# Designing a minibinder against a PhnB-like protein

The target was a PhnB-like domain-containing protein from Agromyces.

Target sequence: MSVLLTPYLSFRDEAREAMEFYHSIFGGELTLSTFGDFDAAENPVEADKIMHAHLVSGDLNLMGADTPNEMPFEAGTNFAVSLSGGHEDEGRLREYWERLTDDGQVTVDLEPTPWGDAFGLVVDRYGVQWMVAIGRASVPATTATADRETADE

Starting binder sequence: SSWRRLISRMLRSYRKNELSKIGIRILEAALKAESPEEAAREIARRAPEIEDIDEAAIFLKFAEIVASR

Predicted structure:
């Protein structure tokens, strides 16, 4: 049994909308539980806040929750959720990128690095920072040798 | 106190809706605490006994809320 690492996204009020947005992008199964489901809302106005949300789509796992109004909440910029894959995943990763950037703030355009991998960075419409990384196509050995000889010139 | 009332409400909801027995036992143990910090620690300490990862996460979130009282 291995240790699992799952992003747990905190929101003031928008966990339902955010997790439904991610569900529309990644597919899979979304489970939502409210504070009201457990009679855990101190104020009835907060009964519809999300106490726990879990999105599972293949290997992708995201969790999220709202924060009761009495508890401190500050959105930060100190981390990002990274989506990465190989060249064979490029189509899917570019679709995720397009969806995540819709009504978001792109901070690094998704463009190739000098080594051919592509990398992009965006803060989405709910304030969550995402990185997307796409591995380059493999370079055939004969082509790579030819390129090195040319570069030496 | 407000934190005991909060735990009591969740316990009643668990019993009423016939939710997990392990969740009920954890909430019952937490009601024996003498402070919100002690109650939160008891809930958090026992959340790993819950096999359902979503239910365990709910209990960890609840412990955080209890501790804030």
């Amino acid at each position: 049994m291995s240790v699992l690492l799952t992003p747990y996204l905190s929101f003031r009020d928008e966990a339902r909308e955010a997790m439904e947005f991610y569900h529309s992008i990644f597919g899979g199964e979304l489970t939502l539980s409210t504070f009201g489901d457990f009679d855990a809302a101190e104020n009835p106005v907060e009964a519809d806040k999300i106490m726990h949300a879990h999105l599972v789509s293949g290997d992708l796992n995201l969790m999220g929750a709202d924060t009761p109004n009495e508890m401190p909440f500050e959105a930060g910029t100190n981390f990002a959720v990274s989506l990465s894959g190989g060249h064979e995943d490029e189509g899917r990763l570019r679709e995720y990128w397009e969806r995540l950037t819709d009504d978001g703030q792109v901070t690094v355009d998704l463009e190739p690095t000098p080594w051919g991998d592509a990398f992009g960075l965006v803060v989405d419409r709910y304030g969550v920072q995402w990185m997307v990384a796409i591995g380059r196509a493999s370079v055939p050995a004969t082509t790579a040798t030819a390129d090195r000889e040319t570069a030496d010139e | 106190s407000s934190w005991r009332r909060l735990i009591s409400r969740m316990l009643r909801s668990y019993r009423k809706n016939e939710l997990s027995k392990i969740g009920i036992r954890i909430l019952e143990a937490a009601l024996k605490a003498e402070s919100p910090e002690e109650a939160a620690r008891e809930i958090a300490r026992r959340a790993p006994e819950i096999e359902d990862i979503d239910e365990a996460a709910i209990f960890l979130k609840f412990a955080e809320i209890v501790a804030s009282r």

Every structure and outcome here reflects a computed prediction of the interface, not a laboratory measurement.

## 1. Y14K

Y14, in the binder's first helix, rested against target F38 and was swapped for lysine. The variant was predicted to associate with the target less readily than the starting design. K14 only grazed target D39. Binder R15 gained a salt bridge to target D37, while binder R9 lost its bridge to target D39. Lysine was probably a poor substitute for an aromatic ring beside F38, and tyrosine stayed.

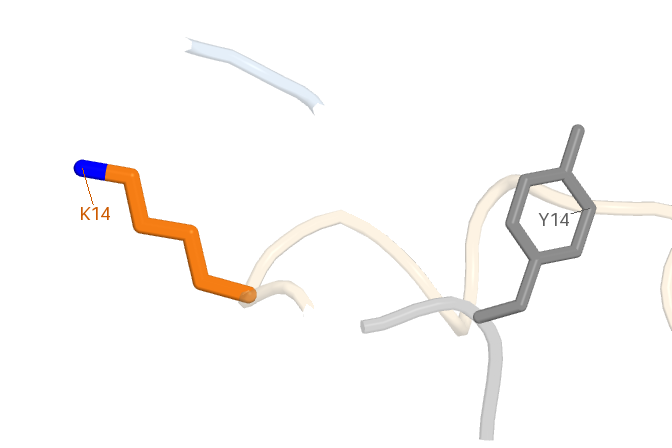
Y14K with the old binder laid onto the new pose, old side chain gray and new orange; target residues, blue in close-ups, were too distant to draw here. Only one of the repeated predictions is pictured each time, with dashes for its possible hydrogen bonds; the description keeps to bonds found in a majority of the models.

## 2. S68F

Near the end of the binder's fourth helix, S68 touched target M71 and was replaced by phenylalanine. The predicted interaction between the target and this variant benefited, making it the best design so far. F68 covered target E70, M71 and P72, and binder L6 and R69 both picked up contact with target E42. The broad ring likely buried nonpolar surface that serine could not reach.

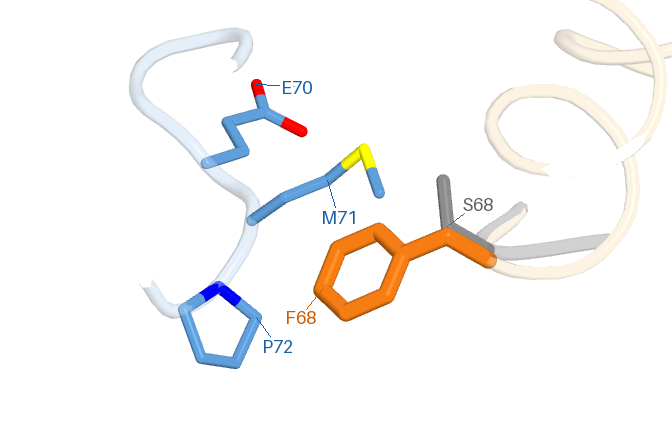
The S68F swap with target E70, M71 and P72.

## 3. D54I

Binder D54, in the fourth helix, lay against target H52 and H54 and hydrogen-bonded to both. It was swapped for isoleucine. In this variant, the binder's modelled hold on the target was far weaker. No reliable bound arrangement emerged, so new contacts could not be read. Isoleucine's side chain cannot form hydrogen bonds, which suggests that those to the histidines anchored the complex. Aspartate was retained.

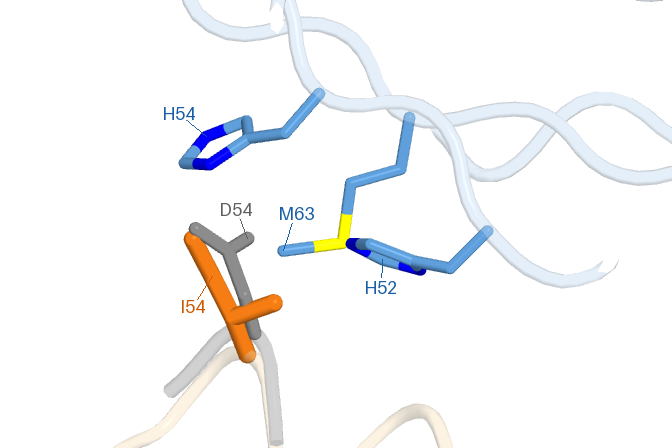
The D54I swap with target H52, H54 and M63.

## 4. L19Y

L19, in a binder loop, leaned on target F38 and was changed to tyrosine. The variant was predicted to associate more readily than the best design so far, and L19Y was carried forward with S68F. Y19 still met target F38 and added a hydrogen bond to the backbone of target D37. Tyrosine probably suited this site by offering both a ring for packing and a polar tip.

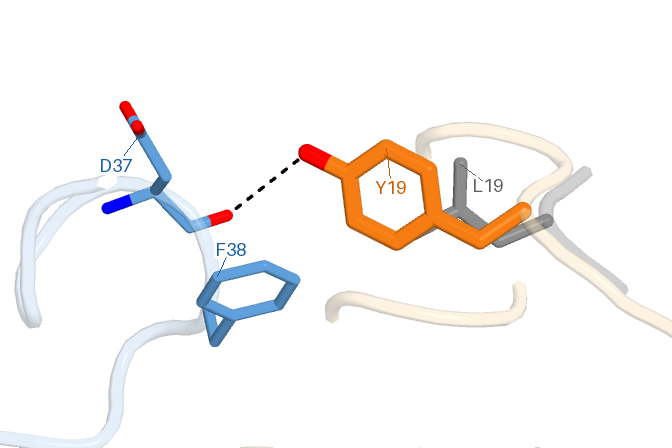
The L19Y swap with target D37 and F38.

## 5. F68L

Binder F68, which spanned target E70, M71 and P72, was swapped for leucine. The computed interaction with the target suffered, so phenylalanine remained. L68 reached only target M71, and binder I65 lost its own contact with that methionine. Being hydrophobic was apparently not enough, since the smaller, branched side chain covered less of the patch.

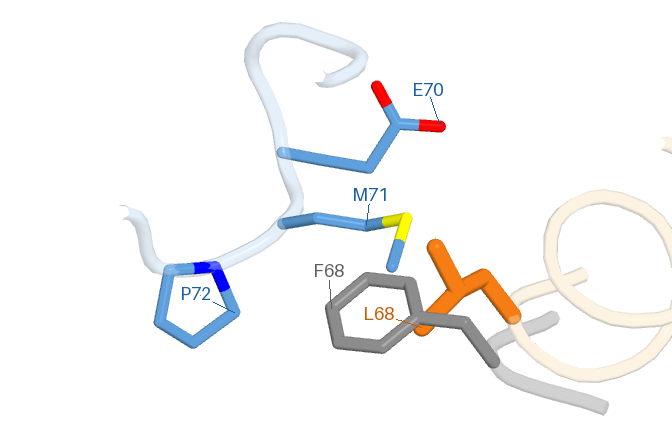
The F68L swap with target E70, M71 and P72.

## 6. R5I

R5, in the binder's first helix, formed a salt bridge with target E42 and was replaced by isoleucine. The binder's predicted hold was essentially unchanged, and the swap was not adopted. I5 found no lasting partner, and binder R9 lost its hydrogen bond to the backbone of target D39. The salt bridge seemed to contribute little, as is common for charge pairs exposed to water.

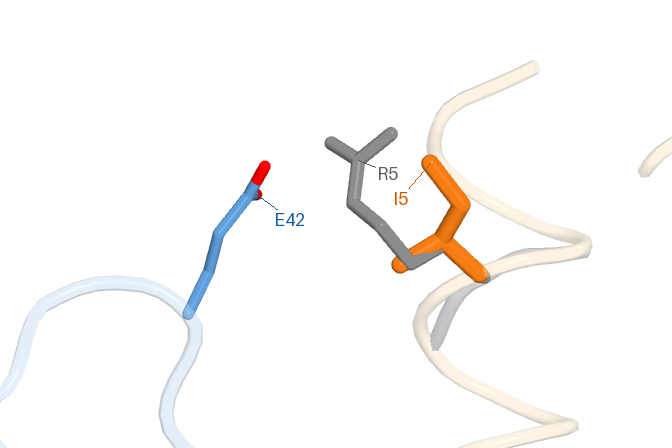
The R5I swap with target E42.

## 7. S13G

Binder S13, in the first helix, hydrogen-bonded to the backbone of target D37 and sat against target F38. It was swapped for glycine. This variant was expected to associate far less readily than the best design so far and was dropped. G13 merely brushed target D39, and binder R9 lost its salt bridge to that residue. Losing serine's contacts likely mattered, and glycine may also have loosened the helix.

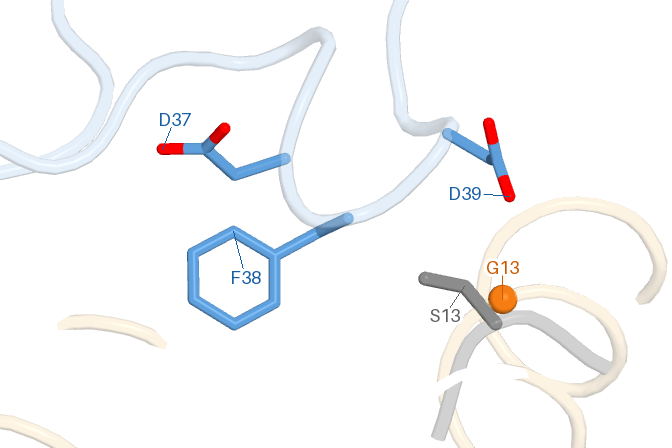
The S13G swap with target D37, F38 and D39.

## 8. I58W

I58, in the binder's fourth helix, nestled against target F38, M51 and H52 and was changed to tryptophan. The modelled interaction suffered, and isoleucine stayed. W58 kept target F38 and H52 but lost M51. Binder M10 and K61 gained contacts with target M51 and A65, respectively, while binder F62 left target A40. The bulky ring probably disturbed a closely fitted region.

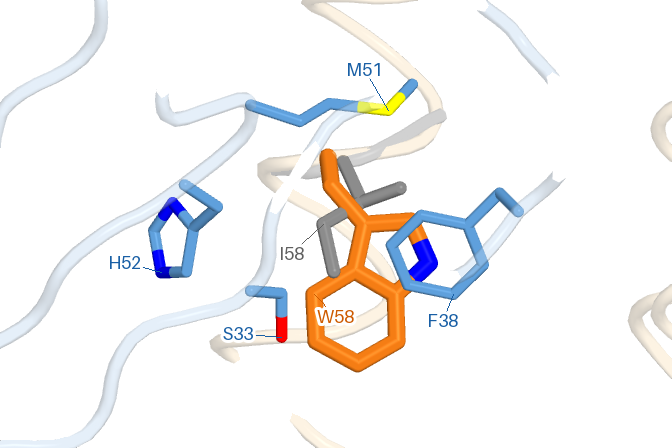
The I58W swap with target S33, F38, M51 and H52.

## 9. N17D

Binder N17, in the first helix, made only glancing contact with target D37 and was swapped for aspartate. The binder's predicted hold was weaker, so asparagine was kept. D17 had no persistent target contact. Binder Y19 lost its hydrogen bond to target D37, and binder I65 parted from target M71. Repulsion between the new carboxylate and that of target D37 was a plausible cause.

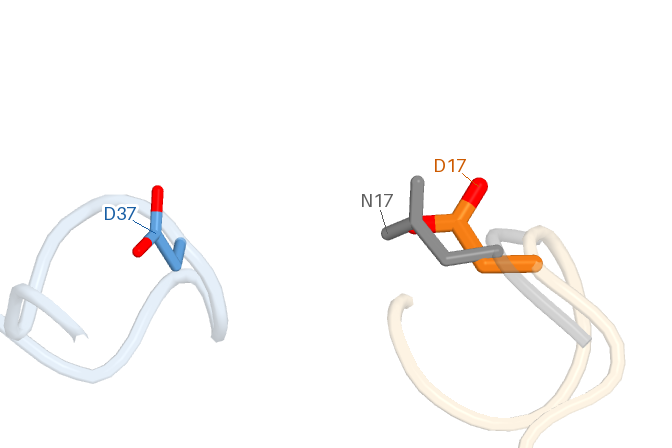
The N17D swap with target D37.

## 10. S13Y

Binder S13, which engaged target F38 and the backbone of target D37, was this time replaced by tyrosine. The variant was predicted to associate much less readily than the best design so far and was set aside. Y13 preserved both contacts and also pressed against D37. However, binder Y19 lost both of those target residues, and binder I65 lost target M71. The large ring seemingly crowded out Y19. Together with S13G, this suggested a need for a small, polar side chain.

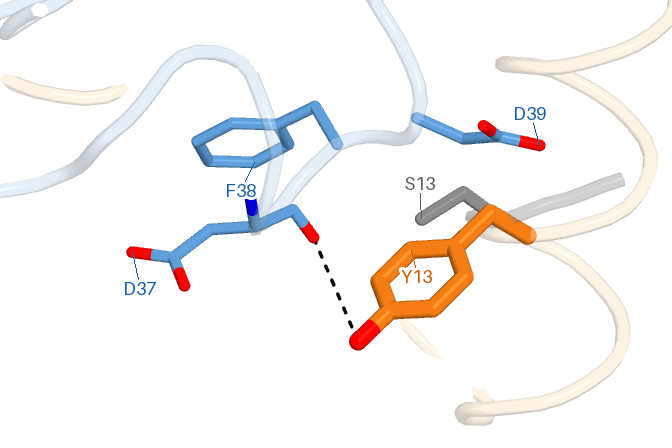
The S13Y swap with target D37, F38 and D39.

## 11. R5M

Binder R5, the salt-bridge partner of target E42, was swapped for methionine. The computed interaction was largely unaffected, and arginine remained. Like isoleucine, M5 made no consistent target contact, and binder R9 again lost its hydrogen bond to the backbone of target D39. Both swaps pointed to a peripheral role for this position.

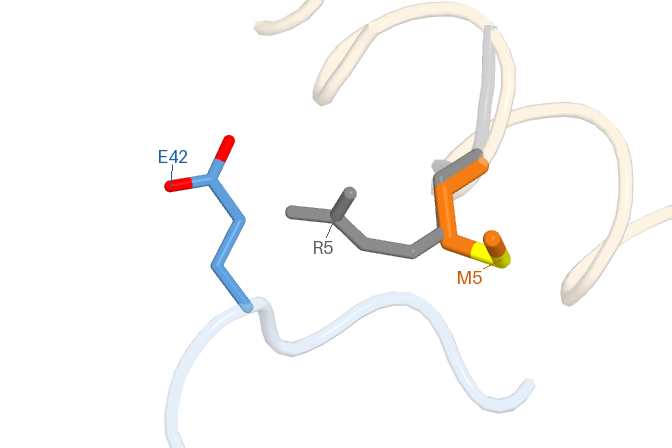
The R5M swap with target E42.

## 12. A57R

A57, in the binder's fourth helix, only just reached target H52 and was changed to arginine. The binder's modelled hold was about the same, so alanine stayed. R57 lay against target H52 and M63. The cost of restraining a long, charged side chain may have cancelled the value of the added packing.

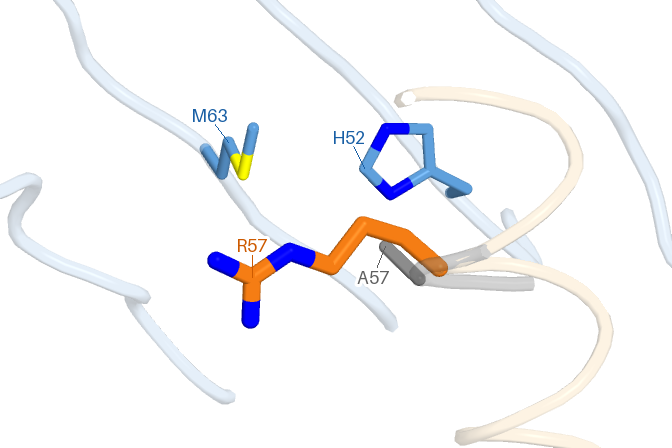
The A57R swap with target H52 and M63.

## 13. I58M

Binder I58, in contact with target F38, M51 and H52, was swapped for methionine. The variant was predicted to associate less readily than the best design so far and was not kept. M58 touched the same residues, and binder M10 gained target M51. However, binder K61 lost its hydrogen bond to the backbone of target D66, and binder F62 lost target A40. Compact, branched isoleucine probably positioned the helix better than either methionine or tryptophan.

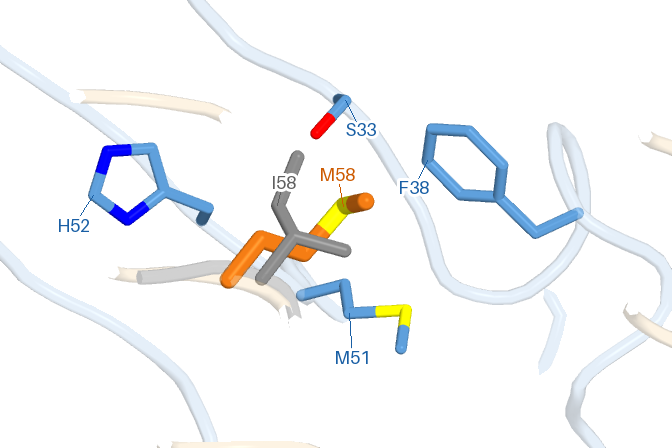
The I58M swap with target S33, F38, M51 and H52.

## 14. K61F

K61, in the binder's fourth helix, hydrogen-bonded to the backbone of target D66 and was replaced by phenylalanine. The predicted interaction was about the same, and lysine was retained. F61 settled against target F35, M51, A65 and P68. Nonpolar packing apparently made up for the missing hydrogen bond without surpassing it.

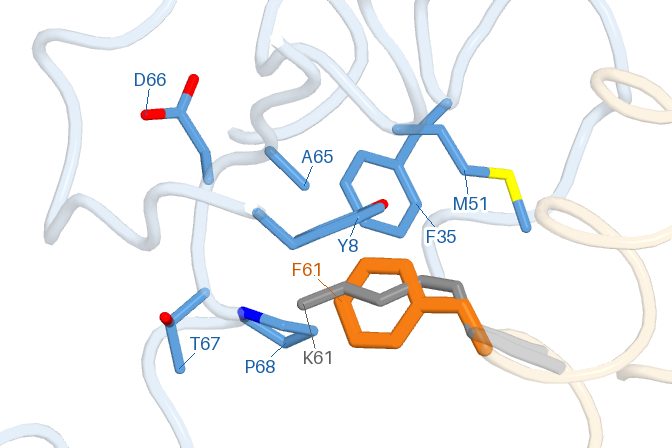
The K61F swap with target Y8, F35, M51, A65, D66, T67 and P68.

## 15. A56E

Binder A56, in the fourth helix, had no regular contact with the target and was swapped for glutamate. The binder's computed hold was stronger, so A56E joined S68F and L19Y in the best design so far. E56 had no regular contact either, leaving the gain unexplained by contacts. An effect on the binder's own fold or surface charge was possible, but speculative.

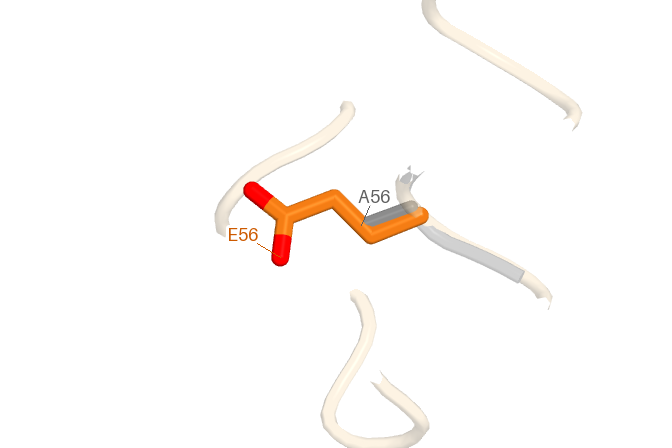
The A56E swap, with no target residue near enough to draw.

## 16. F62W

F62, in the binder's fourth helix, rested on target A40 and M51 and was changed to tryptophan. The modelled interaction suffered, and phenylalanine stayed. W62 kept both partners, but binder L6 shifted from target A40 to E42, and binder A57 lost its packing against target H52. The larger ring likely fitted only at the expense of other contacts.

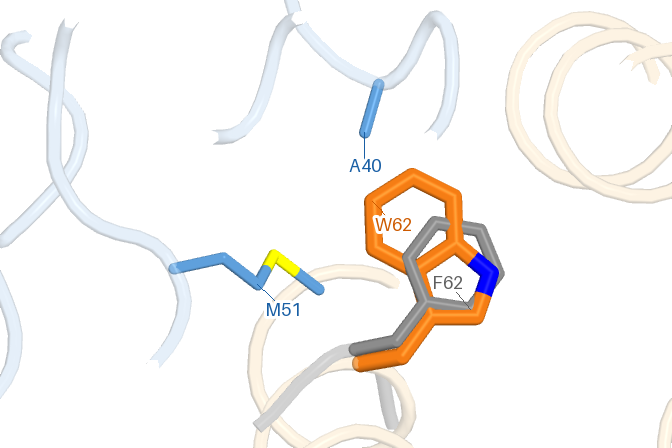
The F62W swap with target A40 and M51.

## 17. I58M alongside A56E

Binder I58, still against target F38, M51 and H52, was again swapped for methionine, now in the design carrying A56E. The variant was predicted to associate less readily than the best design so far and was discarded. M58 kept those partners, but binder K61 again lost its hydrogen bond to target D66. Binder I53 and A57 also lost packing against target M63 and H52, respectively. Side-chain shape at position 58 again seemed to influence how the rest of the helix sat.

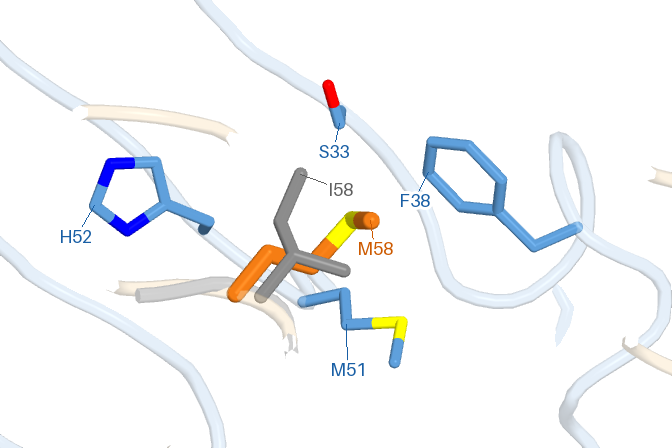
The I58M swap with nearby target residues S33, F38, M51 and H52.

## The overall best design

The best design combined L19Y, A56E and S68F. Its predicted binding was far better than that of the starting design, and its interface was modelled with confidence.

Final binder sequence: SSWRRLISRMLRSYRKNEYSKIGIRILEAALKAESPEEAAREIARRAPEIEDIDEEAIFLKFAEIVAFR

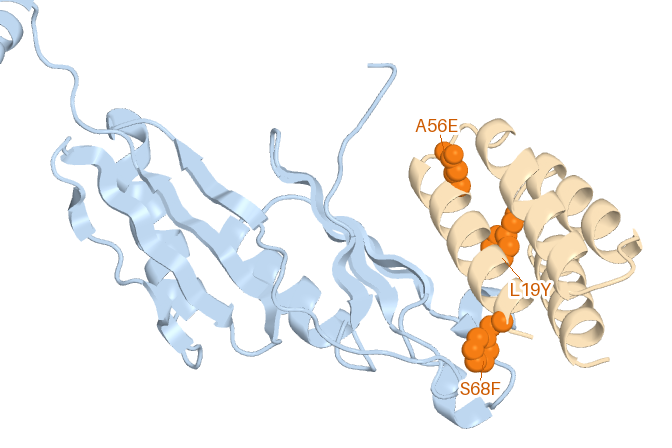
The whole final complex, with the target pale blue, the binder pale orange and side chains that differ from the start as orange spheres.

## What the predictions favored

Around target D37 and F38, the predictions favored a small, hydrogen-bonding serine at binder position 13 and aromatic tyrosines at 14 and 19, the latter also bonding to the target backbone. Along the binder's fourth helix, they favored aspartate at 54 for target H52 and H54, compact isoleucine at 58 and phenylalanine at 62 around target M51, and a broad ring at 68 over target E70, M71 and P72. Glutamate at binder position 56 helped for reasons that remained unclear, while positions 5, 57 and 61 tolerated the swaps tried without gain.

The predictions disfavored a binder that gave up its hydrogen bonds to the histidines, lost the ring at 14 or 68, or carried a negative charge at 17, near target D37. They also argued against glycine or a bulky ring at 13, methionine at 58, and tryptophan at 58 or 62. Against this target, a side chain's fit with its neighbors appeared to matter as much as its own contacts.